# Antibody Fv variants against an Aphanomyces chromo domain-containing protein

Target, the Aphanomyces chromo domain-containing protein: MLKVKSIAGHKFVPDVKDFMLEVLWEGSEDIESSWEPLQKLRHECPAVVKNYVEGVKKASEGDALRKAMKQGSAKN

Starting Fv, numbered sequentially along each chain: VH: QVQLQQPGAELVKPGASVRLSCKASGYTFTRYGHYWVRQRPGQGLQSIGGILPRYDIINFNERFKTKATLTVDKSSSIAYLQLNSLTSEDSAVYYCTRLDISKPSQGFDYWGQGTLVTVSA VL: DIQMTQTTSSLSASLGDRVTISCRASQDVSNYVNWYQQKPDGTVKLLIYYANNLQSGVSSRFSGSGSGTDYSLTIKNLEQEDIATYFCQQYRDSSRTFGGGTKLEIK

Predicted starting complex, target first:
């Protein structure tokens, strides 16, 4: 099973109705990142997601991600 | 060579149903969304909806929720649009197209040639 | 659904002209707007994404602008191959509503 190494970025994706996080996978370095829904990852990998969100430099973007995690849905 | 193959035309009677196919090739089917767009004669493009197979998400334009059913066959790389209770107002070209949400564009980057549906008594 | 309005349905211009096509959303779409070109044969091509970014492989004669509810596509140095209908599309939500289109003709 691939494990999440880290989160490289985020974006809002209206077709998913969620933020998407760019996941870098352990054992699948740099070539095959994938975008996964925030609501999925916050339950599967809460520590990795929390660490990423706390490191988001723009406060407004970090606040939007934290709000989406608390509400169980994303708003853009 | 990304391709989305659609039959050229379908002639159907009012009240019937039709299932339109879109055969995808040249890419990994499940990594992309598969969407449908209608164009009535002399008119503009209307989004119907689509499926994101990787995430098990089906999106509909509200107008089409009862008119249309969207499915995919992942093993055959085919997207389907079923249209129900056809009337002359459903006569149009129906395009399939794909959506790549892994790119900044989040747009419909490849389109089929469309299927002309004619509803006639 | 968010409505997208292209008030000008048809536009005539000369080769070499600069044309601007407008699109208005019924509510703020926060730059979630794409522009497409549909050739007379029905072929559709993505030109501009996220309001003002040029899609890979598209001529730099095309540009997009706007914010909030008001968006525009500009074509400079008009060429014969630009004869087409141009559609805006919002994707602020998953309904992905298109504008009604603006048909560009050469006089």
């Amino acid at each position: 099973m691939l494990k999440v190494k880290s989160i490289a970025g985020h974006k809002f994706v209206p077709d998913v109705k969620d933020f998407m996080l760019e996941v870098l996978w352990e054992g699948s370095e740099d070539i095959e990142s994938s975008w996964e829904p925030l609501q999925k990852l916050r339950h599967e990998c809460p520590a990795v997601v929390k660490n990423y969100v706390e490191g988001v430099k723009k406060a407004s973007e970090g606040d939007a991600l934290r709000k989406a995690m608390k509400q169980g849905s994303a708003k853009n | 060579q990304v391709q989305l193959q659609q039959p050229g035309a379908e002639l159907v009677k009012p009240g019937a149903s039709v299932r339109l196919s879109c055969k995808a090739s040249g890419y990994t089917f499940t990594r992309y969304g598969h969407y449908w767009v209608r164009q009535r004669p002399g008119q503009g493009l209307q989004s119907i909806g689509g499926i994101l197979p990787r995430y098990d998400i089906i999106n509909f334009n509200e107008r089409f929720k009862t008119k249309a059913t969207l499915t995919v066959d992942k093993s055959s790389s085919i997207a389907y649009l079923q249209l129900n209770s056809l009337t002359s107002e459903d006569s149009a070209v129906y395009y399939c197209t794909r959506l790549d949400i892994s790119k900044p564009s989040q747009g419909f980057d490849y389109w089929g040639q469309g299927t002309l549906v004619t509803v006639s008594a | 659904d968010i409505q997208m309005t292209q008030t000008t349905s048809s536009l005539s211009a000369s080769l070499g002209d600069r044309v601007t096509i407008s699109c208005r959303a019924s509510q703020d779409v926060s730059n979630y707007v794409n522009w497409y070109q549909q050739k007379p044969d029905g072929t559709v091509k993505l030109l501009i994404y996220y309001a003002n970014n040029l899609q890979s492989g598209v001529s730099s004669r095309f540009s997009g602008s706007g914010s909030g509810t008001d968006y525009s596509l500009t074509i400079k140095n008009l060429e014969q191959e630009d004869i087409a209908t141009y559609f805006c599309q919002q994707y602020r939500d998953s309904s992905r509503t298109f504008g009604g289109g603006t048909k560009l003709e050469i006089k």

All structures and outcomes here were predicted computationally, and none was tested experimentally.

## Heavy-chain loops along the target's Lys11 to Lys17 stretch

Heavy-chain Gln106Glu was predicted to be neutral relative to the starting design, the first template. In CDR-H3, glutamine had packed against target Val13, whereas glutamate formed a salt bridge with target Lys11. Heavy-chain Ile101 also left Val13, so lost packing may have offset the new contacts. The template was kept.

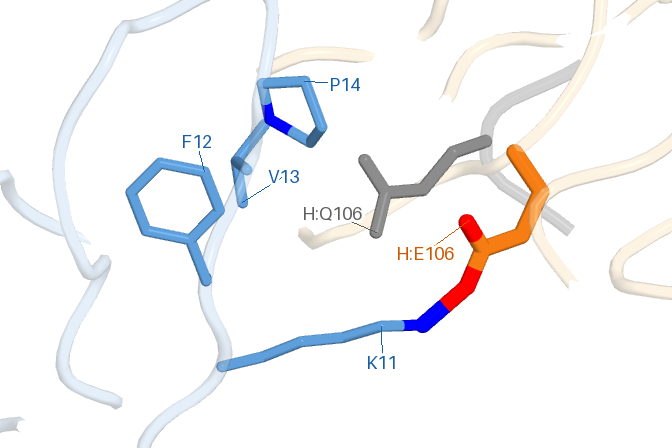
Heavy-chain Gln106Glu beside target Lys11 to Pro14, with the old side chain gray, the new one orange and target residues blue. In every panel, a dashed line is a polar contact in that particular model; the description keeps to bonds found in a majority of the models.

With heavy-chain Asn59Thr, predicted binding was weaker. The CDR-H2 asparagine had hydrogen-bonded to target Lys17 and the backbone of target Asp15, while threonine only grazed Asp15. Its shorter, branched side chain probably could not reproduce the amide's reach.

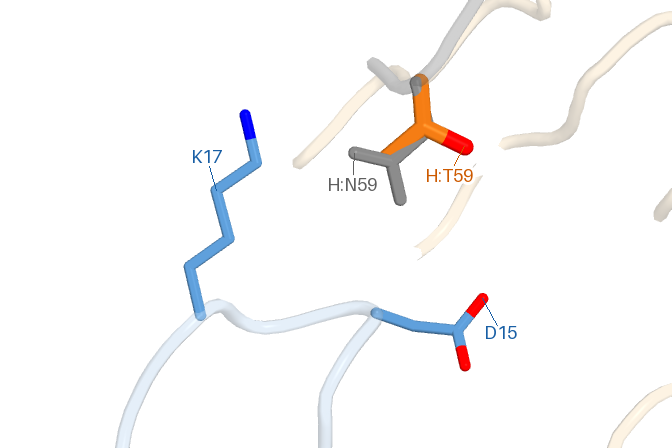
Heavy-chain Asn59Thr with target Asp15 and Lys17.

Heavy-chain Leu52Ile left predicted affinity essentially unchanged. Both isomers packed against target Asp15 from CDR-H2, although heavy-chain Gln106 lost its packing on target Val13. Leucine stayed in the template.

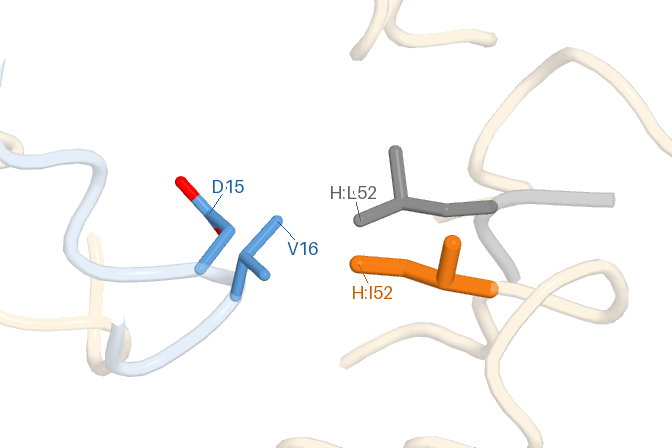
Heavy-chain Leu52Ile with target Asp15 and Val16.

Heavy-chain Leu52Ile + Arg54Ile was also predicted to be neutral. Ile52 still rested on target Asp15, but Ile54 made no lasting contact where arginine had formed a salt bridge with target Glu36. Heavy-chain Arg31 paired with Glu36 instead, which may explain the tolerance. Neither mutation was adopted.

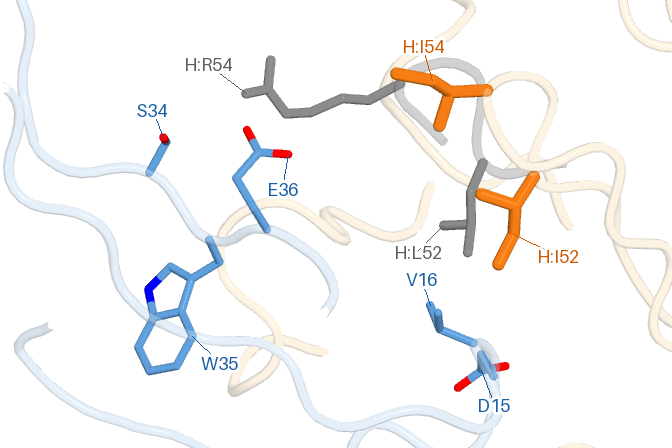
Heavy-chain Leu52Ile + Arg54Ile with target Asp15, Val16 and Ser34 to Glu36.

## The light chain around target Pro14 and Asp15

Light-chain Tyr32Phe was predicted to bind about as well as the template, which was retained. Either CDR-L1 ring packed on target Pro14, suggesting that the hydroxyl added little at this stage.

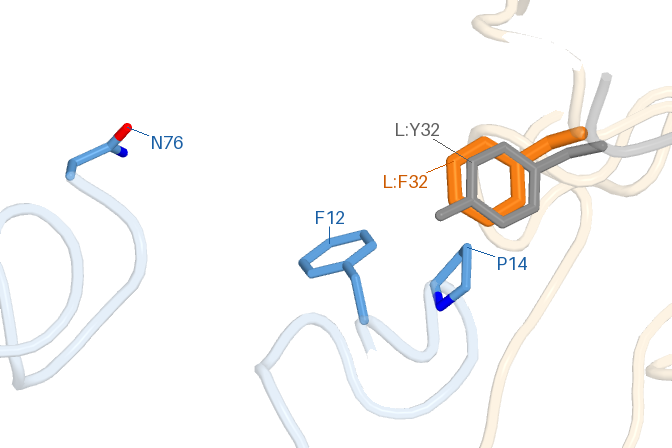
Light-chain Tyr32Phe with target Phe12, Pro14 and Asn76.

For light-chain Tyr91Arg + Arg96Leu, the modelled interface deteriorated. In CDR-L3, Tyr91 had only brushed target Pro14, while Arg96 had formed a salt bridge with target Asp15. Arg91 took over that bridge and Leu96 made no stable contact. However, the binding orientation shifted, heavy-chain Tyr35 and Leu52 lost Asp15, and heavy-chain Arg54 lost target Glu36. The placement of the positive charge therefore seemed to matter.

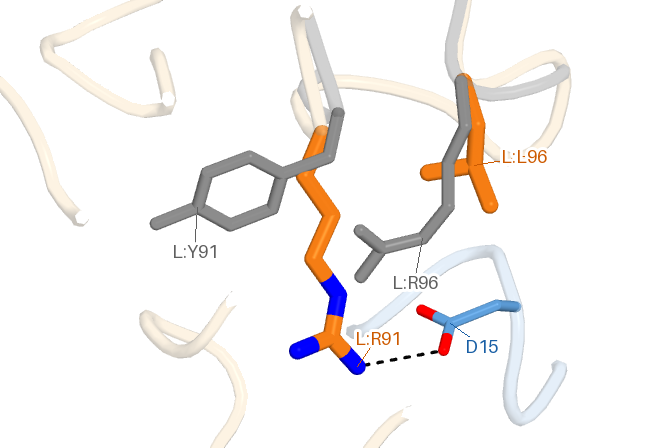
Light-chain Tyr91Arg + Arg96Leu with target Asp15, the old binder overlaid on the new pose.

Light-chain Tyr91Glu was predicted to be deleterious. Glutamate gave up tyrosine's faint contact with target Pro14, the Fv moved, and heavy-chain Ile101 and Gln106 came off target Val13. Since both charged replacements at 91 accompanied a shift, the tyrosine may have helped support the binding site.

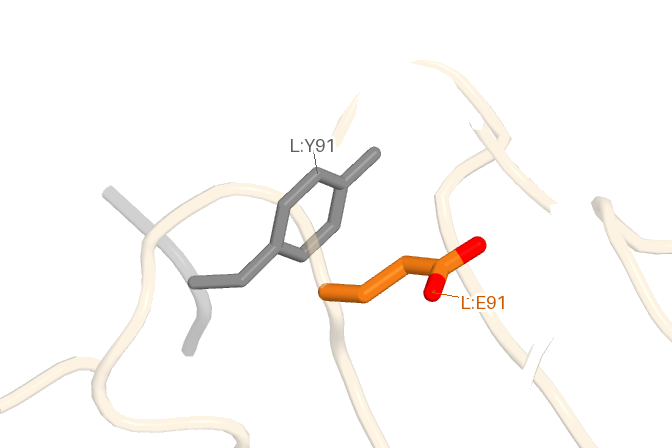
Light-chain Tyr91Glu, with no target residue near enough to draw.

Heavy-chain Asn59Tyr + light-chain Arg96Asn gave much lower predicted affinity. No reliable binding arrangement emerged, so the new contacts could not be read. The variant replaced both the amide that held target Asp15 and Lys17 and the arginine that paired with Asp15. That double loss was a plausible cause, and the starting design remained the template.

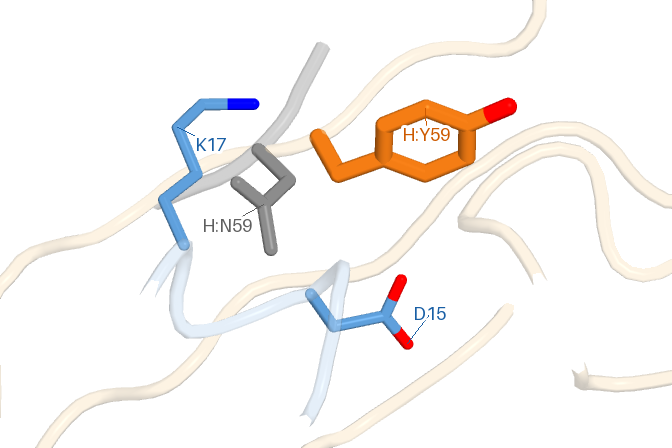
Heavy-chain Asn59Tyr with target Asp15 and Lys17.

## CDR-H1, CDR-H3 and CDR-L3 near target Val13 and Asn76

With heavy-chain His34Tyr + Gln106Leu, predicted binding was stronger. Position 34 in CDR-H1 had no steady target contact as either residue. Leu106 lay loosely along target Lys11 to Pro14, where glutamine had packed on Val13. Leucine might have suited that largely nonpolar stretch, but the contacts did not explain the gain, and neither mutation was tested alone. Both entered the template.

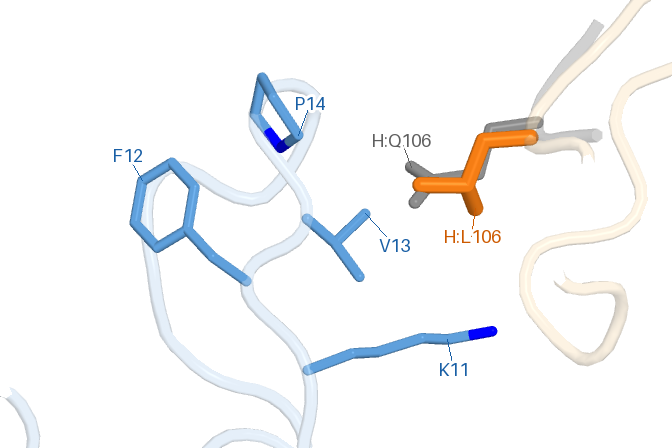
Heavy-chain Gln106Leu with target Lys11 to Pro14.

Light-chain Arg92Tyr was predicted to be beneficial. Arginine had just skimmed target Pro14, whereas tyrosine packed on Asn76, the last residue of the target sequence, and hydrogen-bonded to it through its own backbone. Heavy-chain Ser102 also gained a backbone hydrogen bond to target Lys11. The broad ring probably gave the target's tail a surface to rest on. This variant became the template.

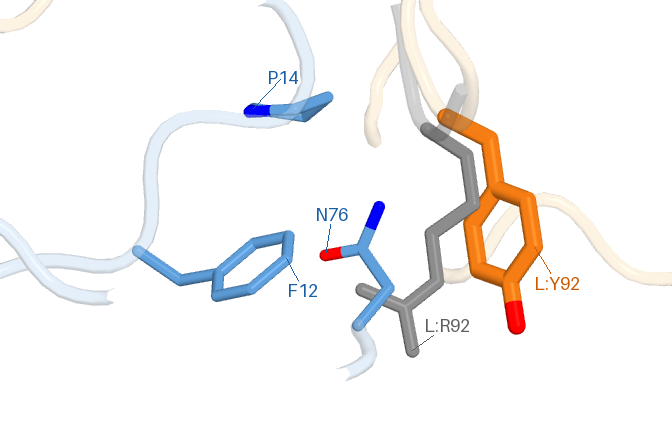
Light-chain Arg92Tyr with target Phe12, Pro14 and Asn76.

## The target's Met20 and Pro37 patch and the light-chain edge

Heavy-chain Tyr55Ile + light-chain Asp93Asn was predicted to bind far worse. In CDR-H2, Tyr55 had packed on target Met20 and Pro37 and hydrogen-bonded to the backbone of target Trp35. Isoleucine packed on target Val16 and Pro37, leaving Met20 and ceding the hydrogen bond to heavy-chain Arg54. Position 93 stayed marginal, and light-chain Tyr32 lost its hold on target Asn76. Losing the ring was the likelier cause, though it was not isolated.

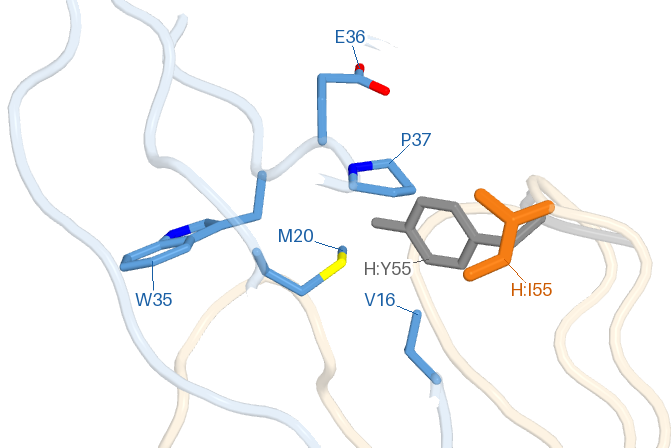
Heavy-chain Tyr55Ile with target Val16, Met20 and Trp35 to Pro37.

The modelled interface deteriorated sharply with heavy-chain Tyr55Asp + light-chain Tyr92Phe. Asp55 scarcely reached target Pro37, and Phe92 gave up target Asn76 for a glancing contact with Pro14. The salt bridge to target Glu36 and the heavy-chain Ile101 and Ser102 bonds to target Lys11 also disappeared. A small acid seemed ill suited to a nonpolar patch beside Glu36, but either mutation could have contributed.

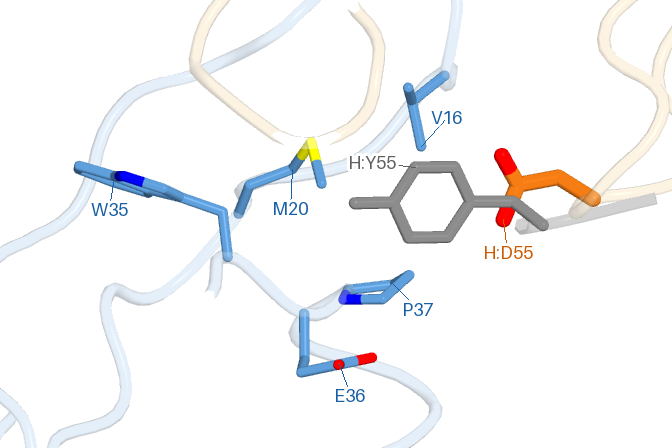
Heavy-chain Tyr55Asp with target Val16, Met20 and Trp35 to Pro37.

Light-chain Tyr32Gln made no clear difference to predicted affinity. In this template, tyrosine both packed on and hydrogen-bonded to target Asn76, and glutamine preserved only the hydrogen bond. The ring thus appeared dispensable here, although the template kept it.

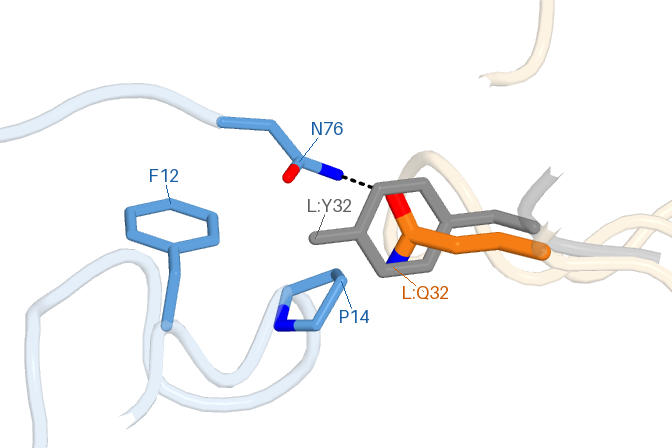
Light-chain Tyr32Gln with target Phe12, Pro14 and Asn76.

Heavy-chain Tyr55Trp + light-chain Asp93Glu was predicted to be neutral. Tryptophan maintained the packing on target Met20 and Pro37 and hydrogen-bonded to target Glu36 instead of the Trp35 backbone. Glu93 remained peripheral, near target Pro14. Set against the isoleucine and aspartate variants, this suggested that position 55 needed a large aromatic side chain. The template stayed the same.

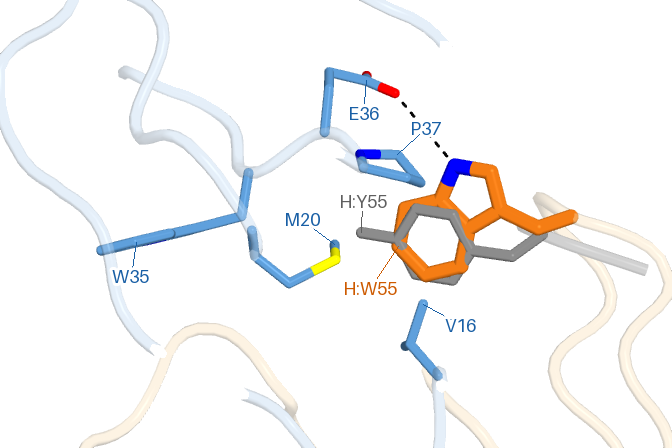
Heavy-chain Tyr55Trp with target Val16, Met20 and Trp35 to Pro37.

## CDR-H3 and the rim of the Asp15 site

Heavy-chain Ser102Lys was predicted to be strongly deleterious. Serine's backbone had hydrogen-bonded to target Lys11, while lysine's bonded to the backbone of target Trp35. Heavy-chain Ile101 left target Val13, light-chain Tyr32 left target Asn76, and heavy-chain Arg54 sat near the like-charged target Lys40. A long, positive side chain close to Lys11 may have displaced the loop.

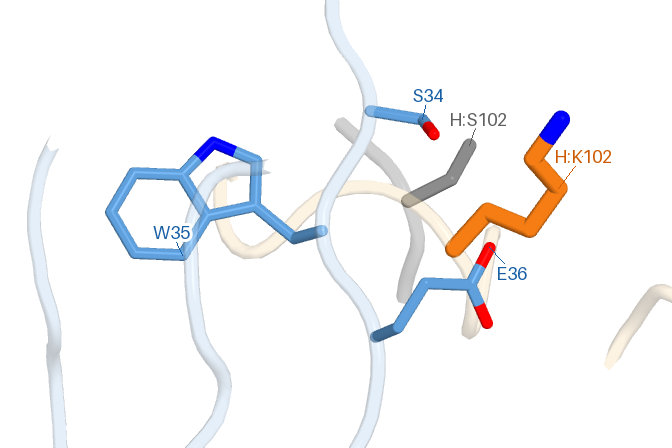
Heavy-chain Ser102Lys with target Ser34 to Glu36, the old binder overlaid on the new pose.

For heavy-chain Leu52Ile + Leu106Met, predicted binding was much weaker. Ile52 still packed on target Asp15, and Met106 packed on target Val13, as leucine did in this template. Elsewhere, heavy-chain Tyr55 lost target Met20 and Trp35, and heavy-chain Ile101 lost its bond to target Lys11. The local contacts did not explain these losses. Leu52Ile had been neutral only on the earlier template, so methionine could not be singled out.

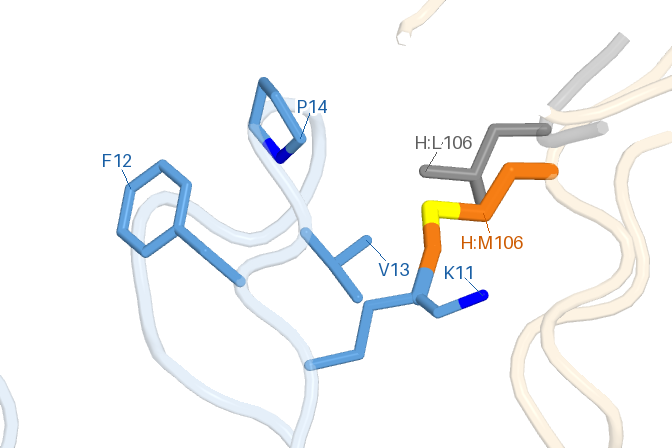
Heavy-chain Leu106Met with target Lys11 to Pro14.

Heavy-chain Leu52Ile + light-chain Ser94Gly lowered predicted affinity. Ile52 again packed on target Asp15, while glycine lost serine's slight contact with target Lys17 and still brushed Pro14 and Asp15. These small differences offered no clear explanation, though glycine may have loosened CDR-L3. The template was retained.

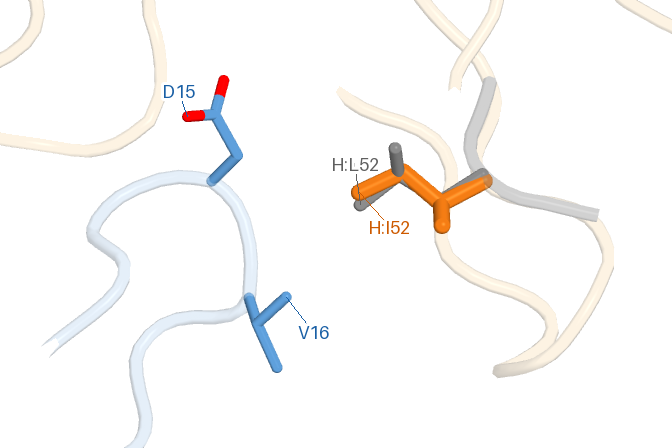
Heavy-chain Leu52Ile with target Asp15 and Val16.

## The whole interface

The best design carried heavy-chain His34Tyr + Gln106Leu and light-chain Arg92Tyr. It was predicted to bind far better than the starting Fv, with moderate confidence in the modelled interface.

Final sequence: VH: QVQLQQPGAELVKPGASVRLSCKASGYTFTRYGYYWVRQRPGQGLQSIGGILPRYDIINFNERFKTKATLTVDKSSSIAYLQLNSLTSEDSAVYYCTRLDISKPSLGFDYWGQGTLVTVSA VL: DIQMTQTTSSLSASLGDRVTISCRASQDVSNYVNWYQQKPDGTVKLLIYYANNLQSGVSSRFSGSGSGTDYSLTIKNLEQEDIATYFCQQYYDSSRTFGGGTKLEIK

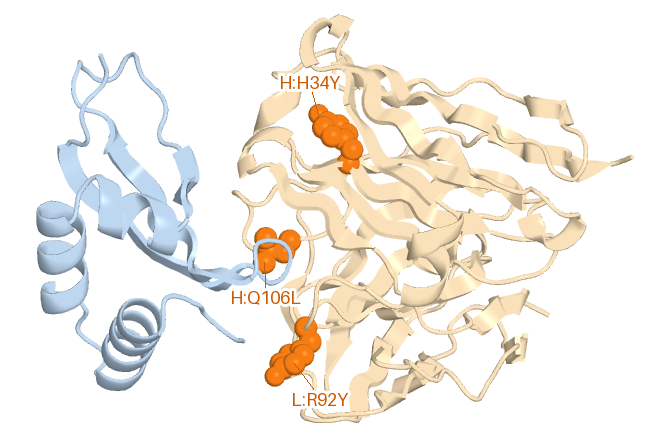
The final complex, with the target pale blue, the binder pale orange and side chains differing from the start as orange spheres.

The predictions favored a well-enclosed target Asp15, with a salt bridge from light-chain Arg96, a hydrogen bond from heavy-chain Tyr35 and packing from heavy-chain Leu52 and Leu99. Beside it, they favored the amide of heavy-chain Asn59, linking the Asp15 backbone and Lys17, while heavy-chain Ile57 covered target Val16.

The target's Met20 and Pro37 patch appeared to want a large aromatic residue able to hydrogen-bond, tyrosine or tryptophan, at heavy-chain 55. Target Val13 was met by the aliphatic heavy-chain Ile101 and Leu106, and target Lys11 by the backbone of heavy-chain 101 to 103, where Ser102 was preferred to lysine. Tyrosine at light-chain 92 was favored for engaging target Asn76, although that contact might differ if the natural protein continues beyond it. Light-chain 32 and heavy-chain 54 looked more forgiving.

The predictions argued against charged residues at light-chain 91, removing or relocating light-chain Arg96, replacing heavy-chain Asn59, nonaromatic residues at heavy-chain 55 and lysine at heavy-chain 102. Several of these warnings rested on paired mutations, as did the caution that even conservative swaps at heavy-chain 52 and 106 could be costly together.